Q: What chemical problem does this site pose?

A: The target, an acylphosphatase from Secundilactobacillus, presents a greasy helical face bordered by arginines and lysines. A binder must cover the hydrocarbon while accommodating those positive charges. Every structure and binding effect discussed here comes from computation, not experiment.

Q: The target sequence is: MTTNRTVVALLHKLRKLRDWYVITQANGVTLPETTTEPITRVHYVFHGKVQKVGFRLLLKTIADRMHLTGWVMNNDNLDVVAEVQGTPTQLAFIKHYLSTGVKRIQVAQIEERQADIALNEHQFIIK

The starting design, a helical minibinder of 63 residues, is: NIIEMLEEALEIAYDLYDEVKDEAEEHHHDEEEHEEAERLLRALREAIRIIEELLRIAREQSQ

Is E11F with I12V predicted to improve on this first incumbent?

A: No, it is a large step backward. In the starting model, binder Glu11 forms a salt bridge with target Lys49, and binder Ile12 rests against target Leu14 and Arg18. Phenylalanine removes the charge and valine shortens the reach. Either could matter, but the variant has no reliable pose to inspect.

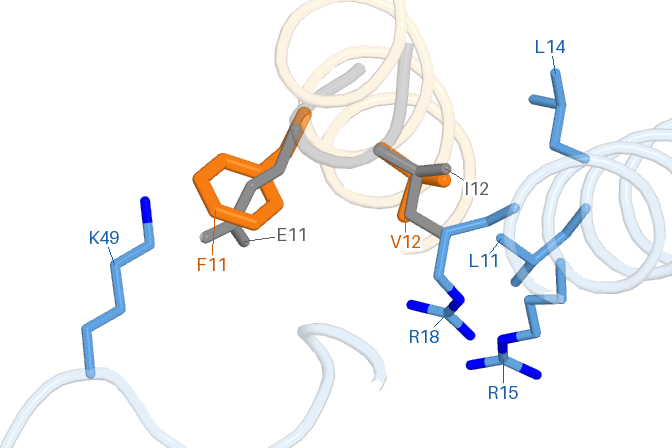
E11F and I12V near target Leu14, Arg18 and Lys49, with old side chains gray, new ones orange and target residues blue. The close-ups each come from a single predicted structure, whose polar contacts are dashed; the text goes by what most predictions agree on, which may be fewer bonds.

Q: Does A9S with E23Q leave predicted affinity intact?

A: No, it drops. On the binder's first helix, Ala9 grazes target Leu11 and Leu14, and Glu23 grazes target Tyr21. A hydroxyl may be unwelcome among leucines, but the placement is uncertain and the edits are untested separately.

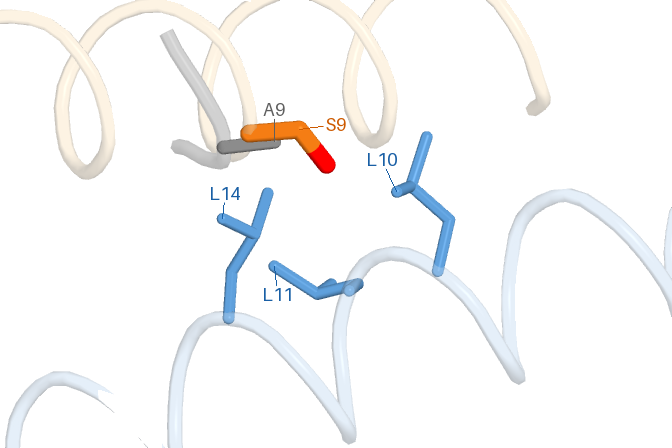
A9S with target Leu10, Leu11 and Leu14.

Q: Could E8V with E19I cost the binder some grip?

A: Yes, the modelled grip loosens. Binder Glu8 pairs with target Arg15, while binder Glu19 pairs with target Arg104 and hydrogen-bonds to Gln25. Hydrocarbon side chains can do neither, a plausible cause, though no dependable pose emerges.

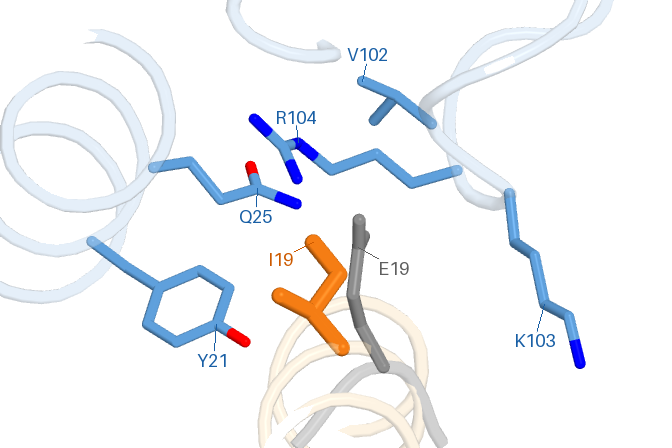
E19I laid onto the earlier design's pose, with target Tyr21, Gln25 and Arg104.

Q: Is the interaction likely to be reinforced by L44Y?

A: No, it is predicted to be undermined. Leu44, on the binder's second helix, lightly touches target Leu17. Tyrosine may be too bulky there, but the variant's position on the target is unresolved.

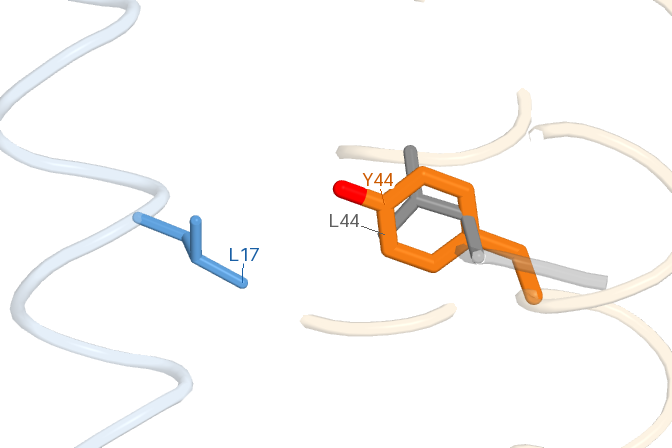
L44Y with target Leu17.

Q: Would D22E with L44G strengthen the grip?

A: No, predicted binding weakens greatly, with no trustworthy pose. Binder Asp22 pairs with target Lys103, and glutamate keeps that charge on a longer arm. Glycine removes the side chain near target Leu17 and tends to destabilize helices. Either edit could contribute.

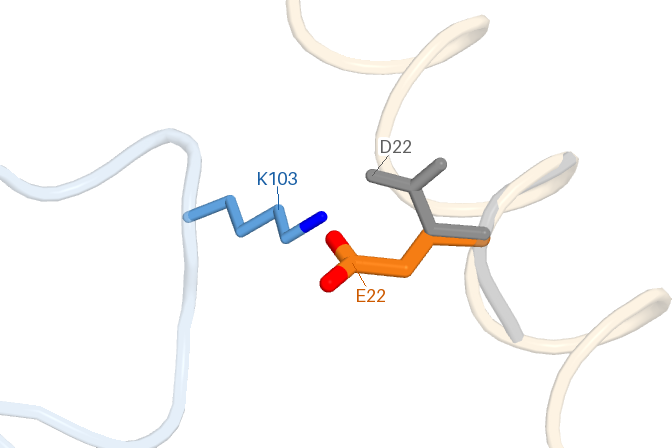
D22E laid onto the earlier design's pose, with target Lys103.

Q: Is E11Y with D22E predicted to beat the incumbent?

A: No, it is a step backward, again without a convincing pose. The binder loses the acid facing target Lys49 and lengthens the one facing Lys103. Both positions have changed only in pairs, so neither can take the blame alone.

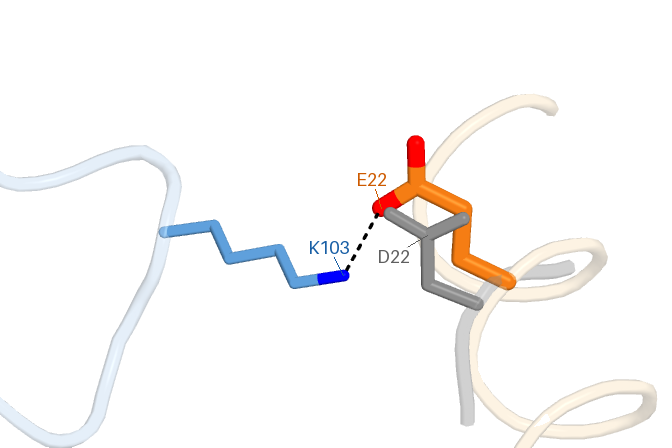
D22E with target Lys103.

Q: Does I51A leave affinity intact?

A: Predicted affinity actually rises sharply, and this variant becomes the incumbent. Ile51, on the binder's second helix, lies against target Leu10, which alanine only brushes. Meanwhile binder Ala9 settles onto target Leu11, and binder Ala13 onto target Leu14. Removing bulk apparently lets the first helix sit closer.

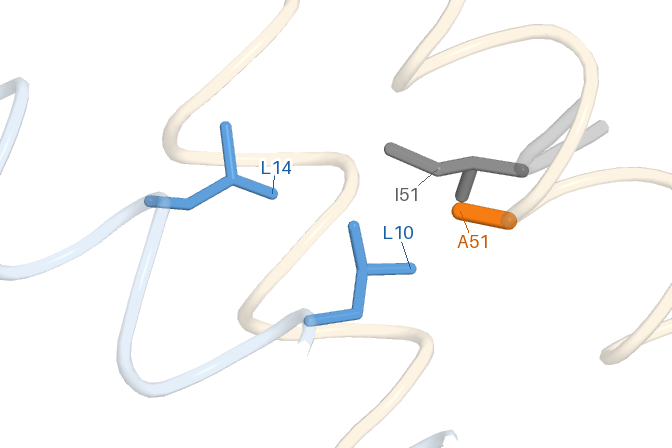
I51A with target Leu10 and Leu14.

Q: Could L6F cost some grip?

A: Yes, the predicted grip loosens greatly. Binder Leu6 rests on target Val7. Phenylalanine reaches target Thr3 and Leu10 as well, and binder Ala9 picks up Leu10. These added contacts don't explain the loss, though the rigid ring may distort the fit.

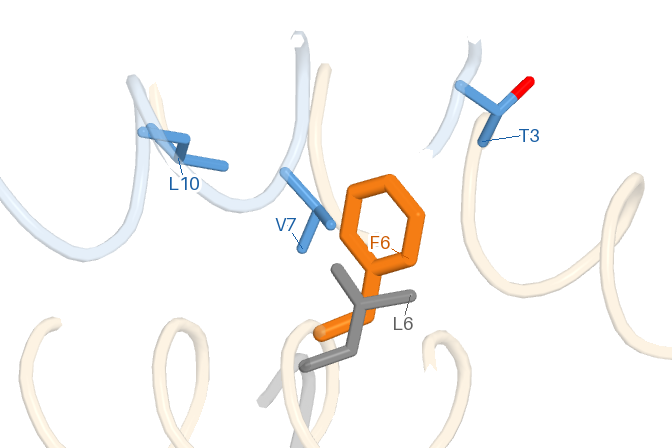
L6F with target Thr3, Val7 and Leu10.

Q: Is I2E with A43I likely to reinforce the interaction?

A: Yes, the prediction improves, and both edits join the incumbent. Binder position 2 stays on target Val7 while trading Asn4 for Thr3. Binder Ile43 just reaches target Leu17, where alanine has no lasting contact. It may extend the hydrophobic surface, but the credit cannot be divided.

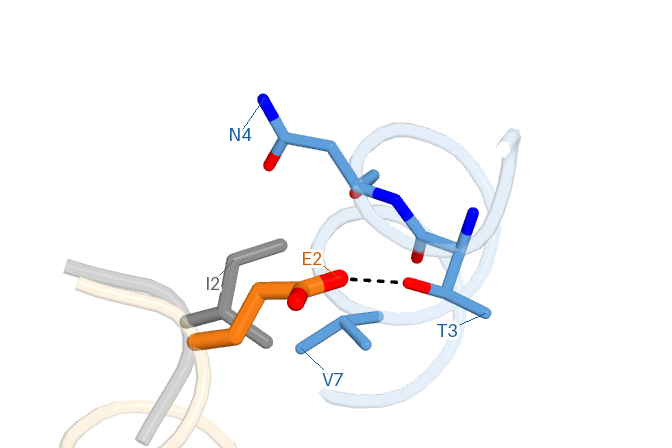
I2E with target Thr3, Asn4 and Val7.

Q: Would E36R strengthen the grip?

A: No, predicted binding stays roughly level, so the edit is not kept. Binder Glu36 skims target Trp20, whereas arginine lies against it. Arginine often suits aromatic rings, but this contact brings no evident gain.

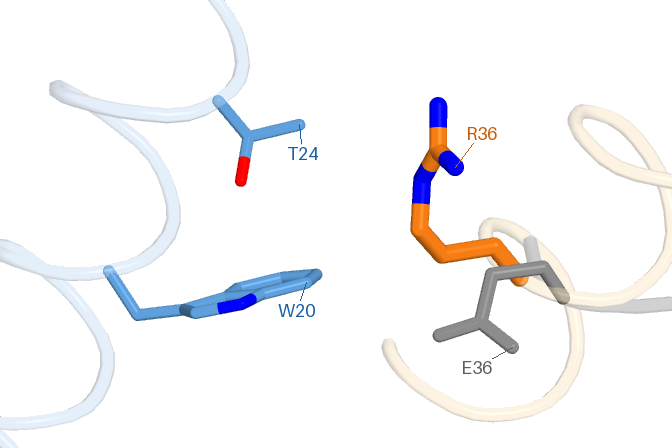
E36R with target Trp20 and Thr24.

Q: Is I50T predicted to improve on the incumbent?

A: No, they are roughly equal, and the incumbent stays. Either side chain at binder position 50 only grazes target Leu10, perhaps why a polar one is tolerated. A salt bridge appears between binder Glu26 and target Lys103, without net benefit.

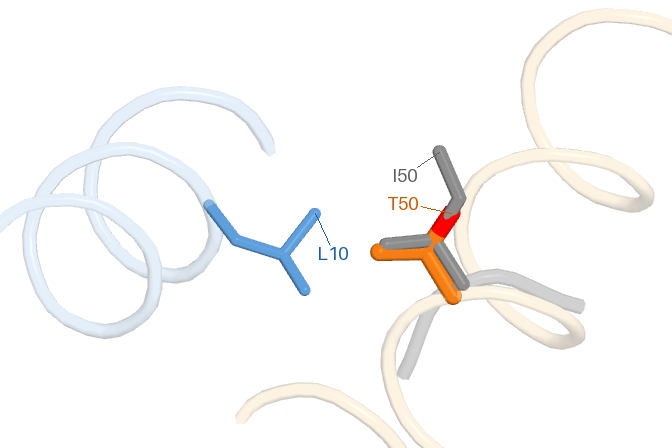
I50T with target Leu10.

Q: Does E2A leave affinity intact?

A: Yes, predicted affinity holds, and the incumbent is unchanged. Binder Glu2 rests on target Thr3 and Val7, while alanine merely brushes Asn4 and Val7. The glutamate thus seems dispensable, which points indirectly to A43I for the earlier gain.

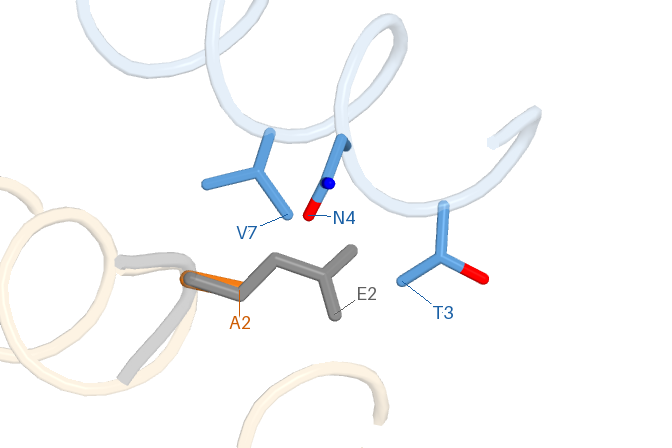
E2A with target Thr3, Asn4 and Val7.

Q: Could E4D with E36R cost some grip?

A: No, the modelled grip stays about the same, and neither edit is retained. Neither acid at binder position 4 holds a contact with the target. Binder Arg36 again leans on target Trp20 to little effect.

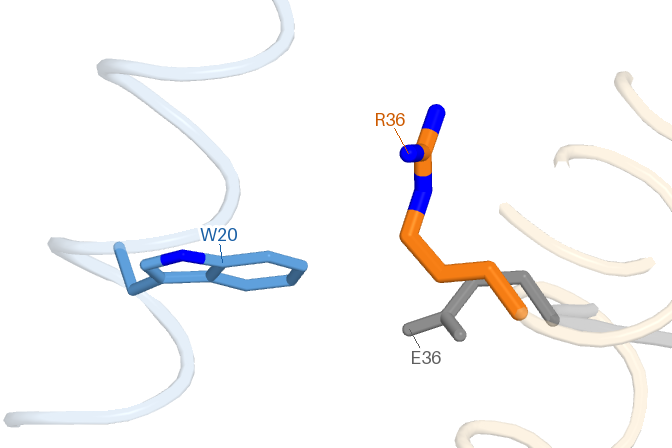
E36R with target Trp20.

Q: Is A24Y with E36R likely to reinforce the interaction?

A: No, it is predicted to stay much as it is, and so the incumbent stands. Binder position 24 remains off the interface, and Arg36 here has no persistent contact with target Trp20. Binder Glu19 gains contact with target Lys103, without apparent advantage.

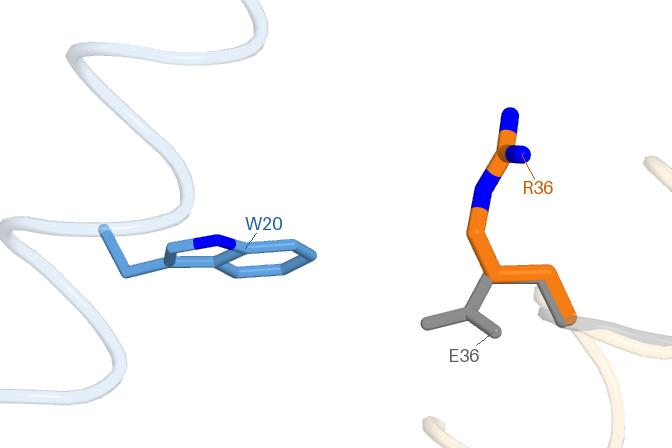
E36R with target Trp20.

Q: Would E19R with E36I strengthen the grip?

A: No, the predicted grip is far weaker. Binder Glu19 bonds to target Gln25 and to both the backbone and charged side chain of Arg104. Arginine loses those bonds, though it stays against target Tyr21 and Arg104 and hydrogen-bonds to the Val53 backbone. Binder Asp15 switches from target Lys49 to Arg104, binder Leu44 loses its hold on target Leu17, and binder Ile36 misses target Trp20. Charge reversal in a basic region is the likelier cause, though it is not isolated.

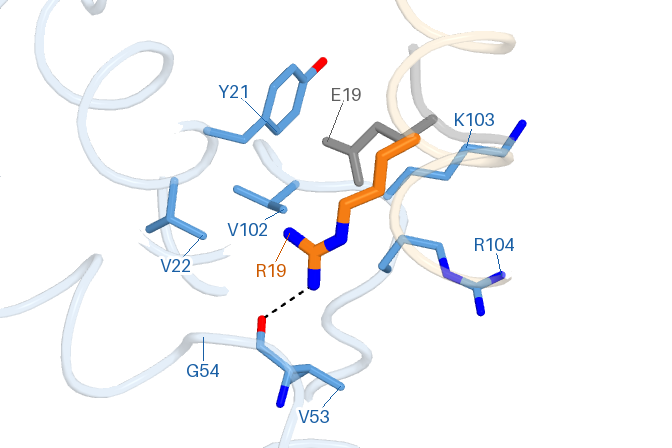
E19R with target Tyr21, Val53 and Arg104.

Q: Is I12D with L54I predicted to be an improvement?

A: No, it is a large step backward, leaving no credible pose. Binder Ile12 nestles among target Leu14, Arg15 and Arg18, while binder Leu54 skims target Thr6, Val7 and Leu10. Despite the nearby arginines, replacing hydrocarbon with a short acid is probably costly, although L54I may contribute.

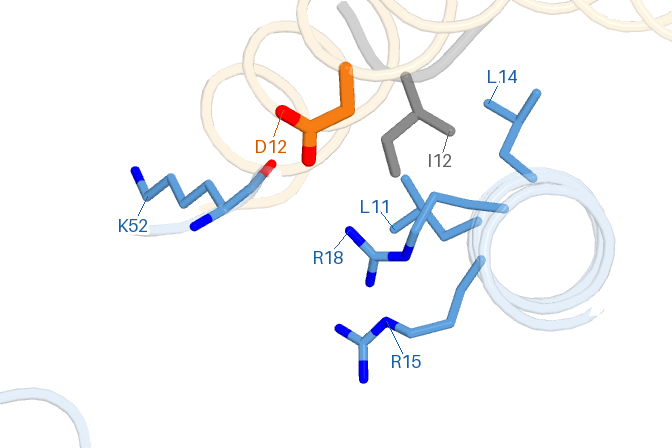
I12D with target Leu14, Arg15 and Arg18.

Q: Does L16Y leave affinity intact?

A: No, computed affinity drops. Binder Leu16 fits against target Leu17, Arg18 and Tyr21. Tyrosine gives up Leu17, reaches Val22, and hydrogen-bonds to Arg104 and the Val53 backbone, all on the target. Binder Ile12 also loses target Arg15 and Arg18, so the new bonds seem not to repay the disturbed packing.

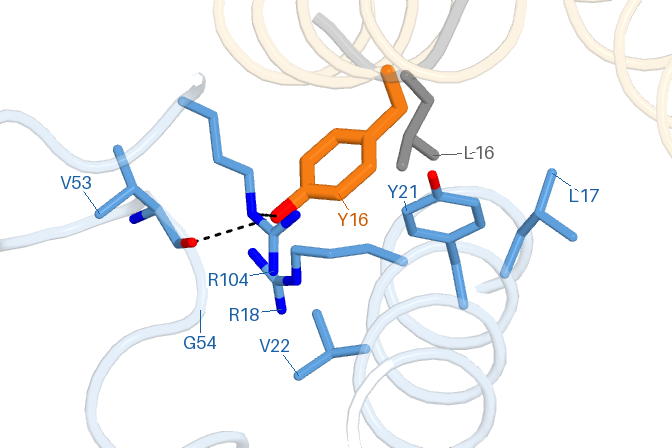
L16Y with target Leu17, Arg18, Tyr21, Val53 and Arg104.

Q: Could L16F with I43V cost some grip?

A: Yes, a great deal in the prediction. Binder Phe16 keeps leucine's partners, but binder Ile12 loses target Arg15, and binder Val43 falls short of target Leu17. Both rings tried at position 16 accompany poorer Ile12 packing, suggesting crowding, though the shorter valine may share responsibility.

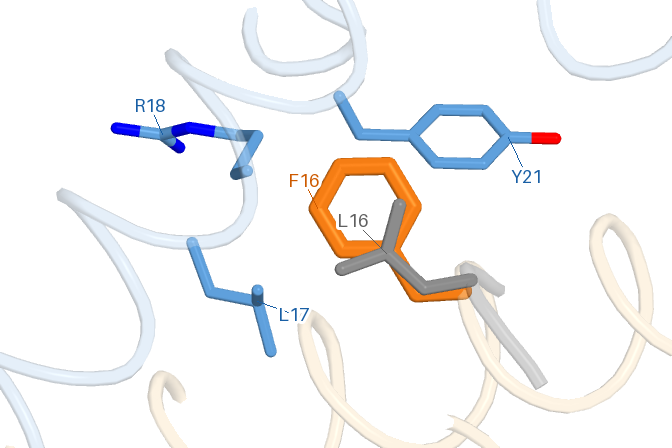
L16F with target Leu17, Arg18 and Tyr21.

Q: Is E2I with D18S likely to reinforce the interaction?

A: No, predicted binding is essentially unchanged, and neither edit is adopted. Binder Ile2 returns to target Asn4 and Val7. Binder Ser18 hydrogen-bonds to target Lys103, which aspartate only grazes. Both positions appear permissive.

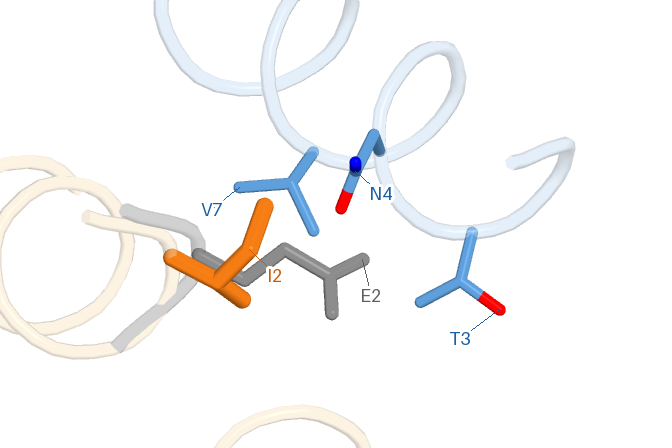
E2I with target Thr3, Asn4 and Val7.

Q: Which design comes out best?

A: The one carrying I2E, A43I and I51A. It is predicted to bind far better than the start, with a confidently modelled interface.

Its sequence is: NEIEMLEEALEIAYDLYDEVKDEAEEHHHDEEEHEEAERLLRILREAIRIAEELLRIAREQSQ

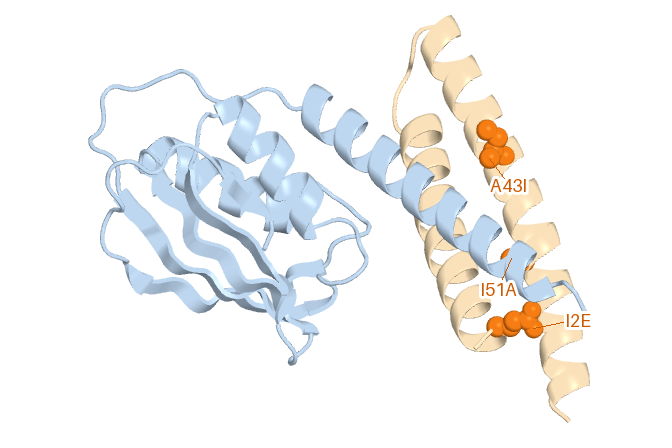
The final complex, with the target pale blue, the binder pale orange and side chains differing from the start as orange spheres.

Q: What does this target want from a binder?

A: The predictions favor a closely seated stripe of modest hydrophobic side chains. Binder Met5, Leu6, Ala9, Ile12, Ala13, Leu16 and Val20 cover the target helix from Val7 to Tyr21. On the binder's second helix, Leu40, Leu44 and, more lightly, Ile43 meet target Leu17. Alanine at binder position 51 gives the clearest single gain, apparently by making room.

Around that stripe, the models favor acids facing the target's bases: binder Glu8 with Arg15, Asp15 with Lys49, Glu19 with Arg104, and Asp22 with Lys103. Their individual worth is untested. Binder positions 2, 4, 18, 24, 36 and 50 tolerate the changes tried.

The predictions argue against aromatic rings at binder positions 6, 16 and 44. Less certainly, since the edits come in pairs, they discourage polar residues at 9 and 12, lengthening Asp22, and removing the acids at 8, 11 and 19. A snug fit appears to count for more than extra contacts.